# Mutating an antibody Fv against a DUF551 domain-containing protein

The target is a DUF551 domain-containing protein: MERNIDMGQTVEEAAHFFAESRSSGSALPAYYHGFIAGAEWQAKQSPWISVEERLPECNTEVVIYHEYRFYVGFMYYSMKSIWWRVNEDERTDMIVSEYDFWMPIPDLGE

Starting Fv, numbered sequentially along each chain: VH: EVQLVQSGAEVKKPGASVKVSCKASGYSISRSVIHWVRQAPGQGLEWMGRIIVRNGRTNYAQKFQGRVTMTRDTSISTAYMELSRLRSDDTAVYYCARYWLKYWGQGTLVTVSS VL: QSVLTQPPSVSEAPRQRVTISCSGSSSNIGSNKVHWYQQLPGKAPKLLIYYDFIIPAGVSDRFSGSKSGTSASLAISGLQSEDEADYYCAAGDNGGTITVFGGGTKLTVL

Structure prediction before any mutation:
Amino acid sequence: MERNIDMGQTVEEAAHFFAESRSSGSALPAYYHGFIAGAEWQAKQSPWISVEERLPECNTEVVIYHEYRFYVGFMYYSMKSIWWRVNEDERTDMIVSEYDFWMPIPDLGE
Amino acid sequence: EVQLVQSGAEVKKPGASVKVSCKASGYSISRSVIHWVRQAPGQGLEWMGRIIVRNGRTNYAQKFQGRVTMTRDTSISTAYMELSRLRSDDTAVYYCARYWLKYWGQGTLVTVSS
Amino acid sequence: QSVLTQPPSVSEAPRQRVTISCSGSSSNIGSNKVHWYQQLPGKAPKLLIYYDFIIPAGVSDRFSGSKSGTSASLAISGLQSEDEADYYCAAGDNGGTITVFGGGTKLTVL
Repeated sequence: MERNIDMGQTVEEAAHFFAESRSSGSALPAYYHGFIAGAEWQAKQSPWISVEERLPECNTEVVIYHEYRFYVGFMYYSMKSIWWRVNEDERTDMIVSEYDFWMPIPDLGE
Repeated sequence: EVQLVQSGAEVKKPGASVKVSCKASGYSISRSVIHWVRQAPGQGLEWMGRIIVRNGRTNYAQKFQGRVTMTRDTSISTAYMELSRLRSDDTAVYYCARYWLKYWGQGTLVTVSS
Repeated sequence: QSVLTQPPSVSEAPRQRVTISCSGSSSNIGSNKVHWYQQLPGKAPKLLIYYDFIIPAGVSDRFSGSKSGTSASLAISGLQSEDEADYYCAAGDNGGTITVFGGGTKLTVL
């Protein structure tokens, strides 16, 4: 299930809406509980992605974990290496480490 | 430098299972994605599957689904590949590899014969 | 049965340029990143190119990768006798995962 849950909507409200849009009668509880279980599973997953698992798209702002510190910046390719460029401090370009993690900028809602 | 050291060669009979180990030295495997790739004599490379060590999630090639199990033990920086119901065409060198397959183990020859 | 198709062999004279093609589909090369490996006789494969065109440290810039649509190419310039090897393309199905190899191409330097 790939539909996003809005910031102003509880997971239970979204699950109910989903179940009603997909079913009625005896099937509705299975859809409701499947939605809840999926949402709970997703909430328990780490949002961090290892650079060994997947690289972010170049020039896309992400949150970076590099050598025990956190940054906001983006990945780019130059001089046969992949780099992090930290927003607001161009002097601290860093070669991407095999041990780094990243995640998309969190959506705080509107 | 990361080194991947695999367990030694094995000779098996059809129908048996084999479990190959892949131990990382010089770094913790916990952040790794470990791939398993085999190569039959005179043949090309064949991807078998991978395991994301930090969470244990696996993805297997369809050909091996149901016969392969990939696991890990982070306390000893070791990944494992177990292949069951062996047949003669499973005779191959089995490699572990990580980091976009930049770092490879030395390979483990598994020979399946009567 | 490889879903990535490579010519079985290519040959070219020393100091010349050769390309090795890798043809796939929209579900692999068309949507995912391509990686290239060199395998010398009796050796484990060596990574030459990953993420379509990134050359890792320690790999000569005589090697380059490119991709167009559902096809990718490895180019080797300034051919040397030590470039005689088998070359494999690989692709993933979810940005950052390798799940299939091409059948391999034997390069002969005449």

All structures and effects described here are predictions from a model, and none has been checked by experiment.

## Variant 1: light Y51W and light I54T

With light Y51W and light I54T, both in CDR-L2, predicted affinity falls. In the starting design, light Y51 rests against target L55 and hydrogen-bonds to its backbone, while light I54 contacts target Y77. The variant cannot be placed reliably, so its contacts are unknown. A bulkier ring or the loss of hydrophobic surface could be responsible. The starting design remains the reference, meaning the best design so far.

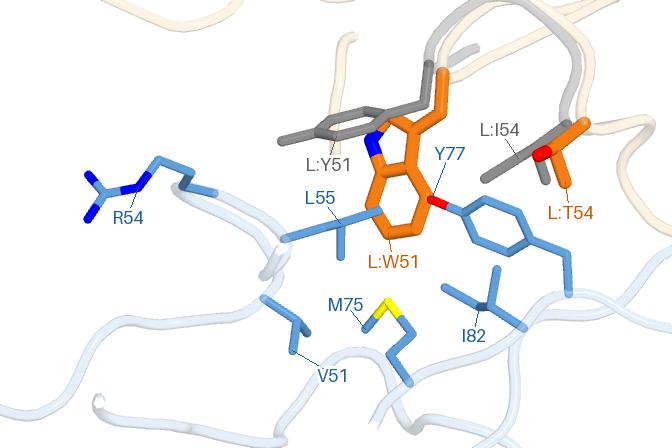
Light Y51W and I54T overlaid on the earlier pose, with old side chains gray, new ones orange, and target residues including L55 and Y77 blue. These views use one predicted model apiece and draw its polar contacts as dashes; only those that persist from model to model count as bonds in the text.

## Variant 2: heavy Y27I and heavy S32F

Heavy Y27I and heavy S32F change CDR-H1, and predicted affinity rises. Serine 32 only grazes target E52, whereas phenylalanine packs against it. Position 27 moves the other way, keeping only faint contact with target Y99. That makes the new ring the likelier contributor, although neither mutation is tested alone. Both enter the reference.

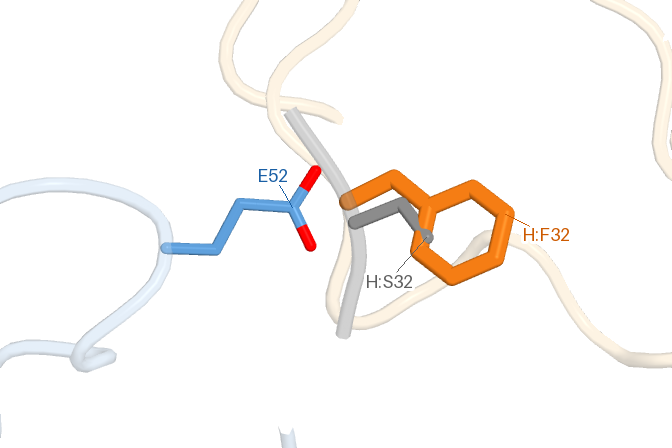
Heavy S32F beside target E52.

## Variant 3: heavy Y99F and light K33V

Pairing heavy Y99F with light K33V makes predicted affinity fall sharply. Heavy Y99, in CDR-H3, lies against target V51, E52 and E98, with a backbone hydrogen bond to E52. Light K33, in CDR-L1, forms a salt bridge with target E57. No dependable pose emerges for the variant. Valine cannot keep that salt bridge, but the missing tyrosine hydroxyl may matter too. Neither mutation is kept.

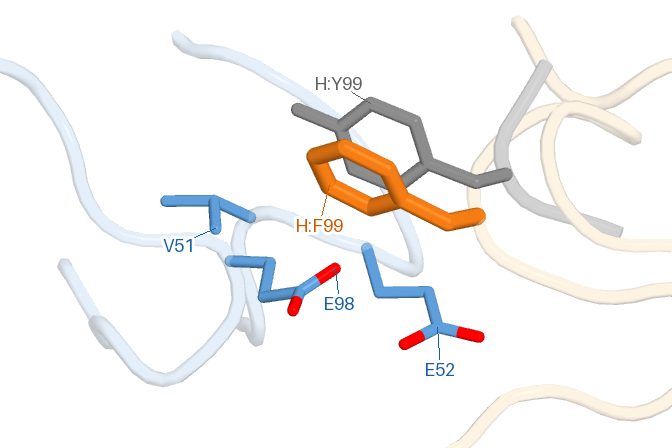
Heavy Y99F with target V51, E52 and E98.

## Variant 4: heavy Y103H and light A57E

Heavy Y103H plus light A57E leaves predicted affinity about level. In CDR-H3, histidine retains the tyrosine's hydrogen bond to target E98 but loses its packing, and heavy K102 loses a salt bridge to the same glutamate. Light position 57, in CDR-L2, only brushes target K80 as either residue, so the added charge finds no firm partner. The pair seems tolerated, but the reference stays as it is.

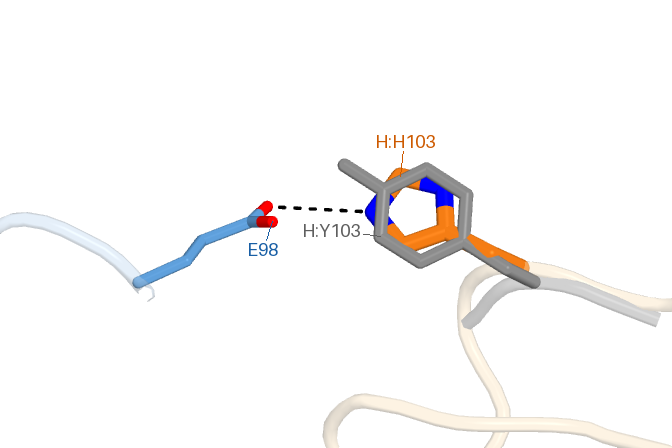
Heavy Y103H next to target E98.

## Variant 5: heavy V33P and heavy Y99S

After heavy V33P and heavy Y99S, predicted affinity falls steeply. Both original residues hydrogen-bond to target E52 through their backbones, and together their side chains cover target V51, E52, E53 and E98. The variant's placement is too uncertain to read. However, proline has no backbone NH to donate and serine offers little packing surface, so either could weaken the hold on E52. Both are discarded.

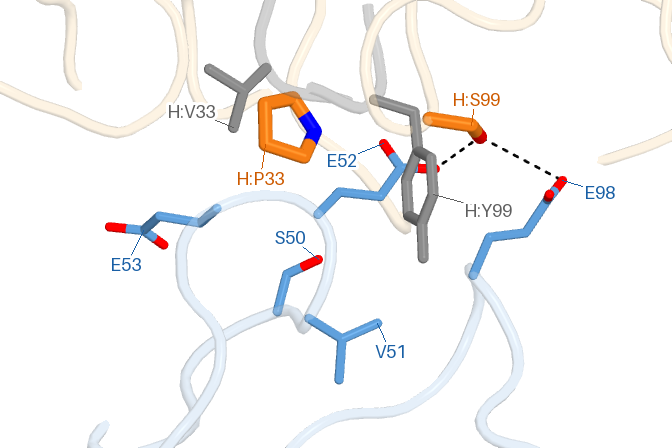
Heavy Y99S and V33P around target V51, E52, E53 and E98.

## Variant 6: heavy R31N and heavy N55R

Heavy R31N together with heavy N55R brings a rise in predicted affinity. In CDR-H2, asparagine 55 has no lasting target contact. The longer, positive arginine lies along target E53, forms a salt bridge with it and hydrogen-bonds to the backbone of target W48. Heavy position 31 gives up its hydrogen bond and packing with target Y99 but still contacts target F101. The gains at 55 plausibly outweigh those losses, and this variant becomes the reference.

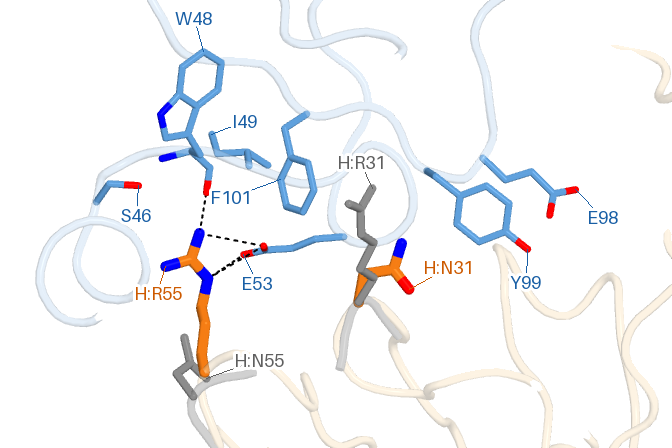
Heavy R31N and N55R among target W48, E53, Y99 and F101.

## Variant 7: heavy I27Y and heavy V33M

When heavy I27Y is combined with heavy V33M, predicted affinity falls. In the current reference, heavy I27 sits against target Y99, which the restored tyrosine hardly reaches. Methionine 33 keeps the backbone hydrogen bond to target E52 but packs only against E53. Elsewhere, heavy R55 loses its packing on target E53, and heavy W100 its hydrogen bond to the backbone of target V51. This suggests a wider disturbance of the fit, and the reference stands.

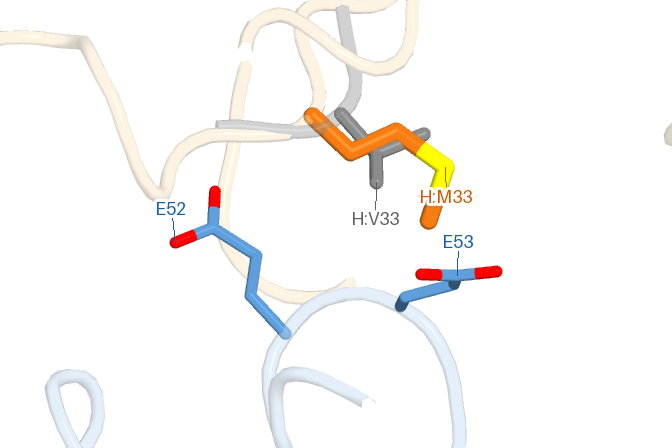
Heavy V33M with target E52 and E53.

## Variant 8: heavy N31R and heavy R55Y

Heavy N31R and heavy R55Y produce a fall in predicted affinity. Arginine 31 contacts target F101 just as asparagine does, without recovering its earlier bond to target Y99. Tyrosine 55 merely skims target S46, giving up W48 and E53, and neighbouring heavy R54 also loses its salt bridge to E53. Lost charge pairing at that glutamate is a likely cause. Neither mutation carries forward.

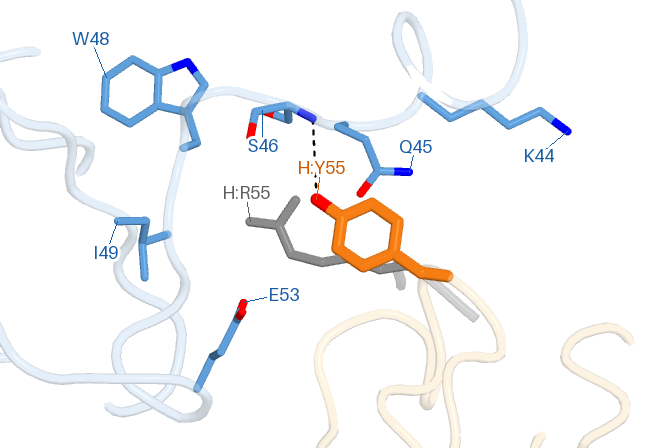
Heavy R55Y near target S46, W48 and E53.

## Variant 9: heavy F32V and heavy R55H

For heavy F32V with heavy R55H, predicted affinity falls below the reference. Valine 32 scarcely reaches target E52, and histidine 55 has no stable contact to replace those with target W48 and E53. Both side chains are smaller, and histidine is mostly neutral, so reach and charge probably explain the result. The pair is dropped.

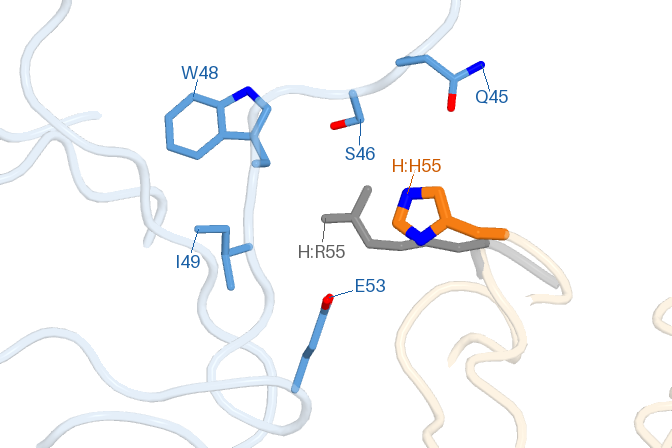
Heavy R55H alongside target S46, W48 and E53.

## Variant 10: heavy W100M and light Y51L

With heavy W100M and light Y51L, predicted affinity rises sharply. Heavy W100, in CDR-H3, covers target E52, E53 and R54 and hydrogen-bonds to the backbone of V51, whereas methionine only grazes target I82. Light L51 loses the tyrosine's hydrogen bond but now nestles against target Y77 and I82 as well as L55.

Nearby contacts shift too: light Y50 picks up target I82, light F53 gains target M79, and light I54 trades target I82 for K80. The smaller side chains may let the light chain settle onto this largely hydrophobic patch, repaying two lost hydrogen bonds. Both mutations join the reference.

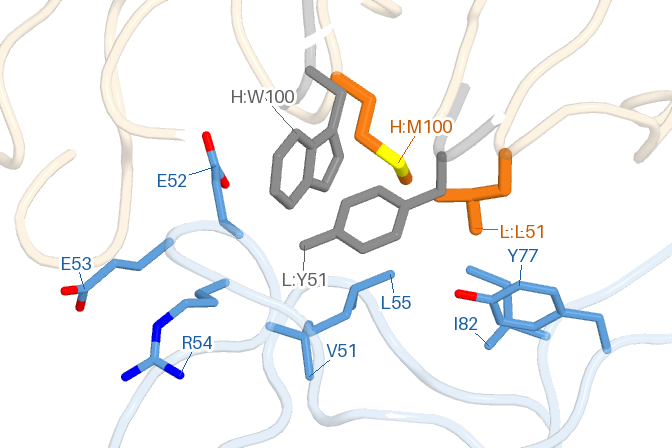
Heavy W100M and light Y51L with target V51 through L55, Y77 and I82.

## Variant 11: heavy F32I and light F53H

Heavy F32I and light F53H lead to a large fall in predicted affinity. Isoleucine 32 still packs against target E52. The clearer change is in CDR-L2, where light F53 lies against target Y77 and M79 but histidine keeps only a marginal touch on M79. A polar ring probably suits this patch poorly, though a cost at heavy 32 cannot be excluded. The reference is unchanged.

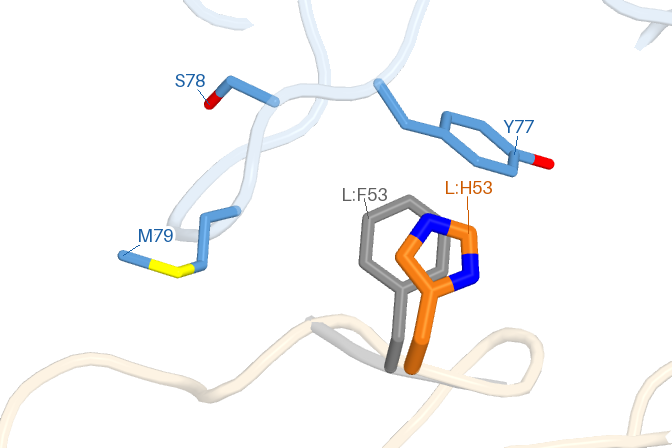
Light F53H beside target Y77, S78 and M79.

## Variant 12: heavy R98Y and light F53D

On introducing heavy R98Y and light F53D, predicted affinity falls a long way. Heavy R98, in CDR-H3, forms salt bridges with target E52 and E98, which neutral tyrosine cannot do. Aspartate at light 53 would put a charge where phenylalanine meets target Y77 and M79. The variant has no trustworthy pose, so both explanations are inferred from the reference, which is retained.

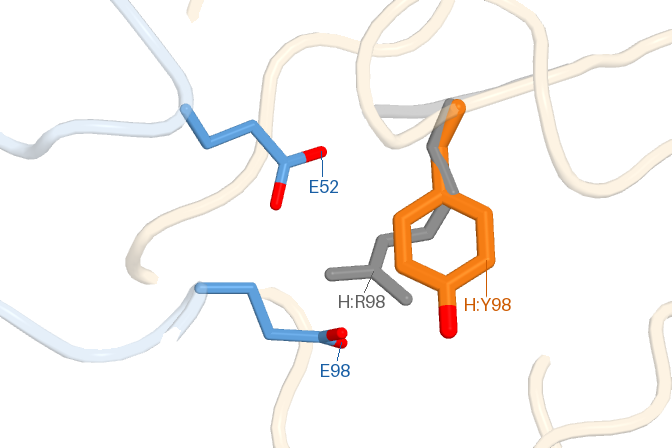
Heavy R98Y overlaid on the earlier pose, with target E52 and E98.

## Variant 13: heavy R55E and heavy R98Y

Heavy R55E accompanies heavy R98Y here, and predicted affinity falls heavily. The two arginines normally pair with target E53, E52 and E98. The variant removes both positive charges and adds a negative one that could repel E53. No clear binding arrangement is predicted, so the individual effects remain uncertain. Both arginines stay.

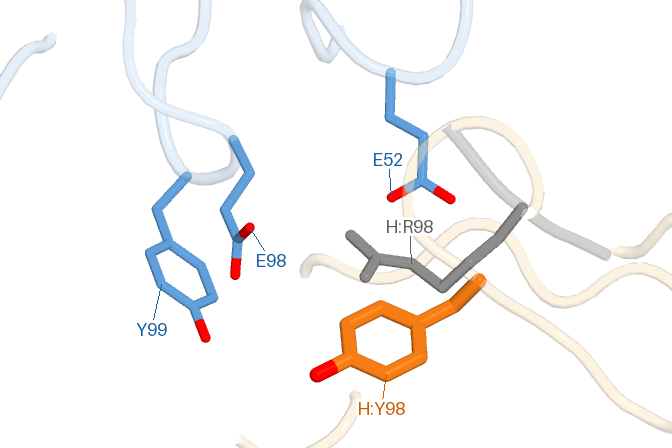
Heavy R98Y with target E52, E98 and Y99.

## Variant 14: light L51Y and light F53M

Under light L51Y and light F53M, predicted affinity falls markedly. Tyrosine 51 contacts target L55 alone, losing Y77 and I82, while methionine 53 finds no steady partner. Light I54 regains target I82, but light I55 loses its backbone-to-backbone hydrogen bond with target M79. The loop's fit appears to depend on shape as well as hydrophobicity. The variant is set aside.

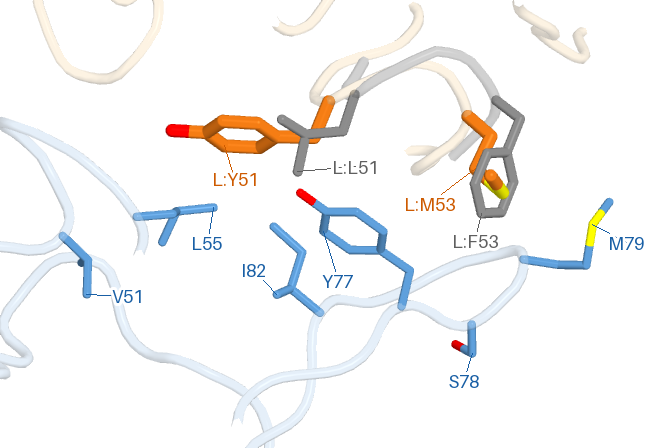
Light L51Y and F53M among target L55, Y77, M79 and I82.

## Variant 15: heavy N31Y and heavy R54Q

Combining heavy N31Y and heavy R54Q makes predicted affinity fall. Position 31 contacts target F101 either way. Heavy R54, in CDR-H2, supplies a salt bridge to target E53, a hydrogen bond to the backbone of W48 and packing against F101. Glutamine keeps none of these, making it the likelier cause. The reference holds.

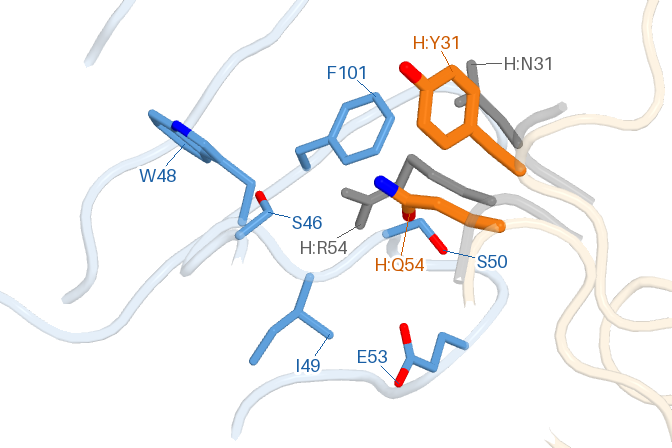
Heavy R54Q and N31Y near target W48, E53 and F101.

## The final design

Variant 10 is the best overall: VH: EVQLVQSGAEVKKPGASVKVSCKASGISISNFVIHWVRQAPGQGLEWMGRIIVRRGRTNYAQKFQGRVTMTRDTSISTAYMELSRLRSDDTAVYYCARYMLKYWGQGTLVTVSS VL: QSVLTQPPSVSEAPRQRVTISCSGSSSNIGSNKVHWYQQLPGKAPKLLIYLDFIIPAGVSDRFSGSKSGTSASLAISGLQSEDEADYYCAAGDNGGTITVFGGGTKLTVL

It carries heavy Y27I, R31N, S32F, N55R and W100M, plus light Y51L. Its predicted affinity is far above that of the starting design, and its interface is modelled with moderate confidence.

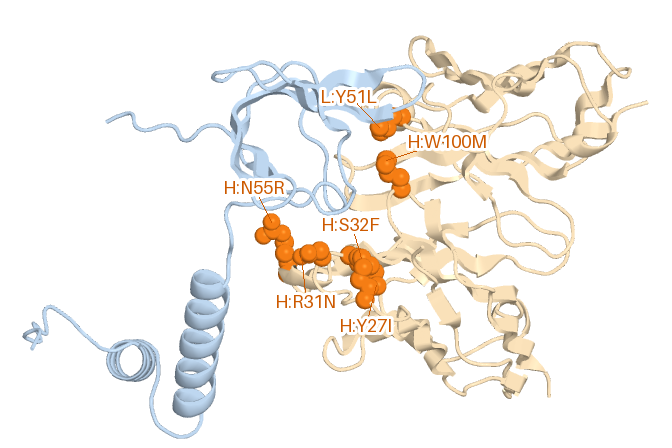
The final complex, with the target pale blue, the binder pale orange and side chains that differ from the start as orange spheres.

## What this target wants from a binder

The predictions favor arginines facing the target's glutamates: heavy R54 and R55 at target E53, and heavy R98 at target E52 and E98. Around E52 they also favor aromatic heavy F32 and Y99 and compact heavy V33, the last two adding backbone hydrogen bonds. Heavy I27 and N31 supply packing against target Y99 and F101.

On the light chain, they favor well-fitting hydrophobic side chains against target L55, Y77, M79 and I82: leucine at 51, phenylalanine at 53 and isoleucine at 54. Methionine at heavy 100 accompanies this arrangement despite making little contact itself.

They argue against replacing those arginines, putting proline at heavy 33, shrinking heavy 32 or 99, and using large aromatics at light 51 or polar residues at light 53. Because every variant changes two residues, each single-position preference remains an inference.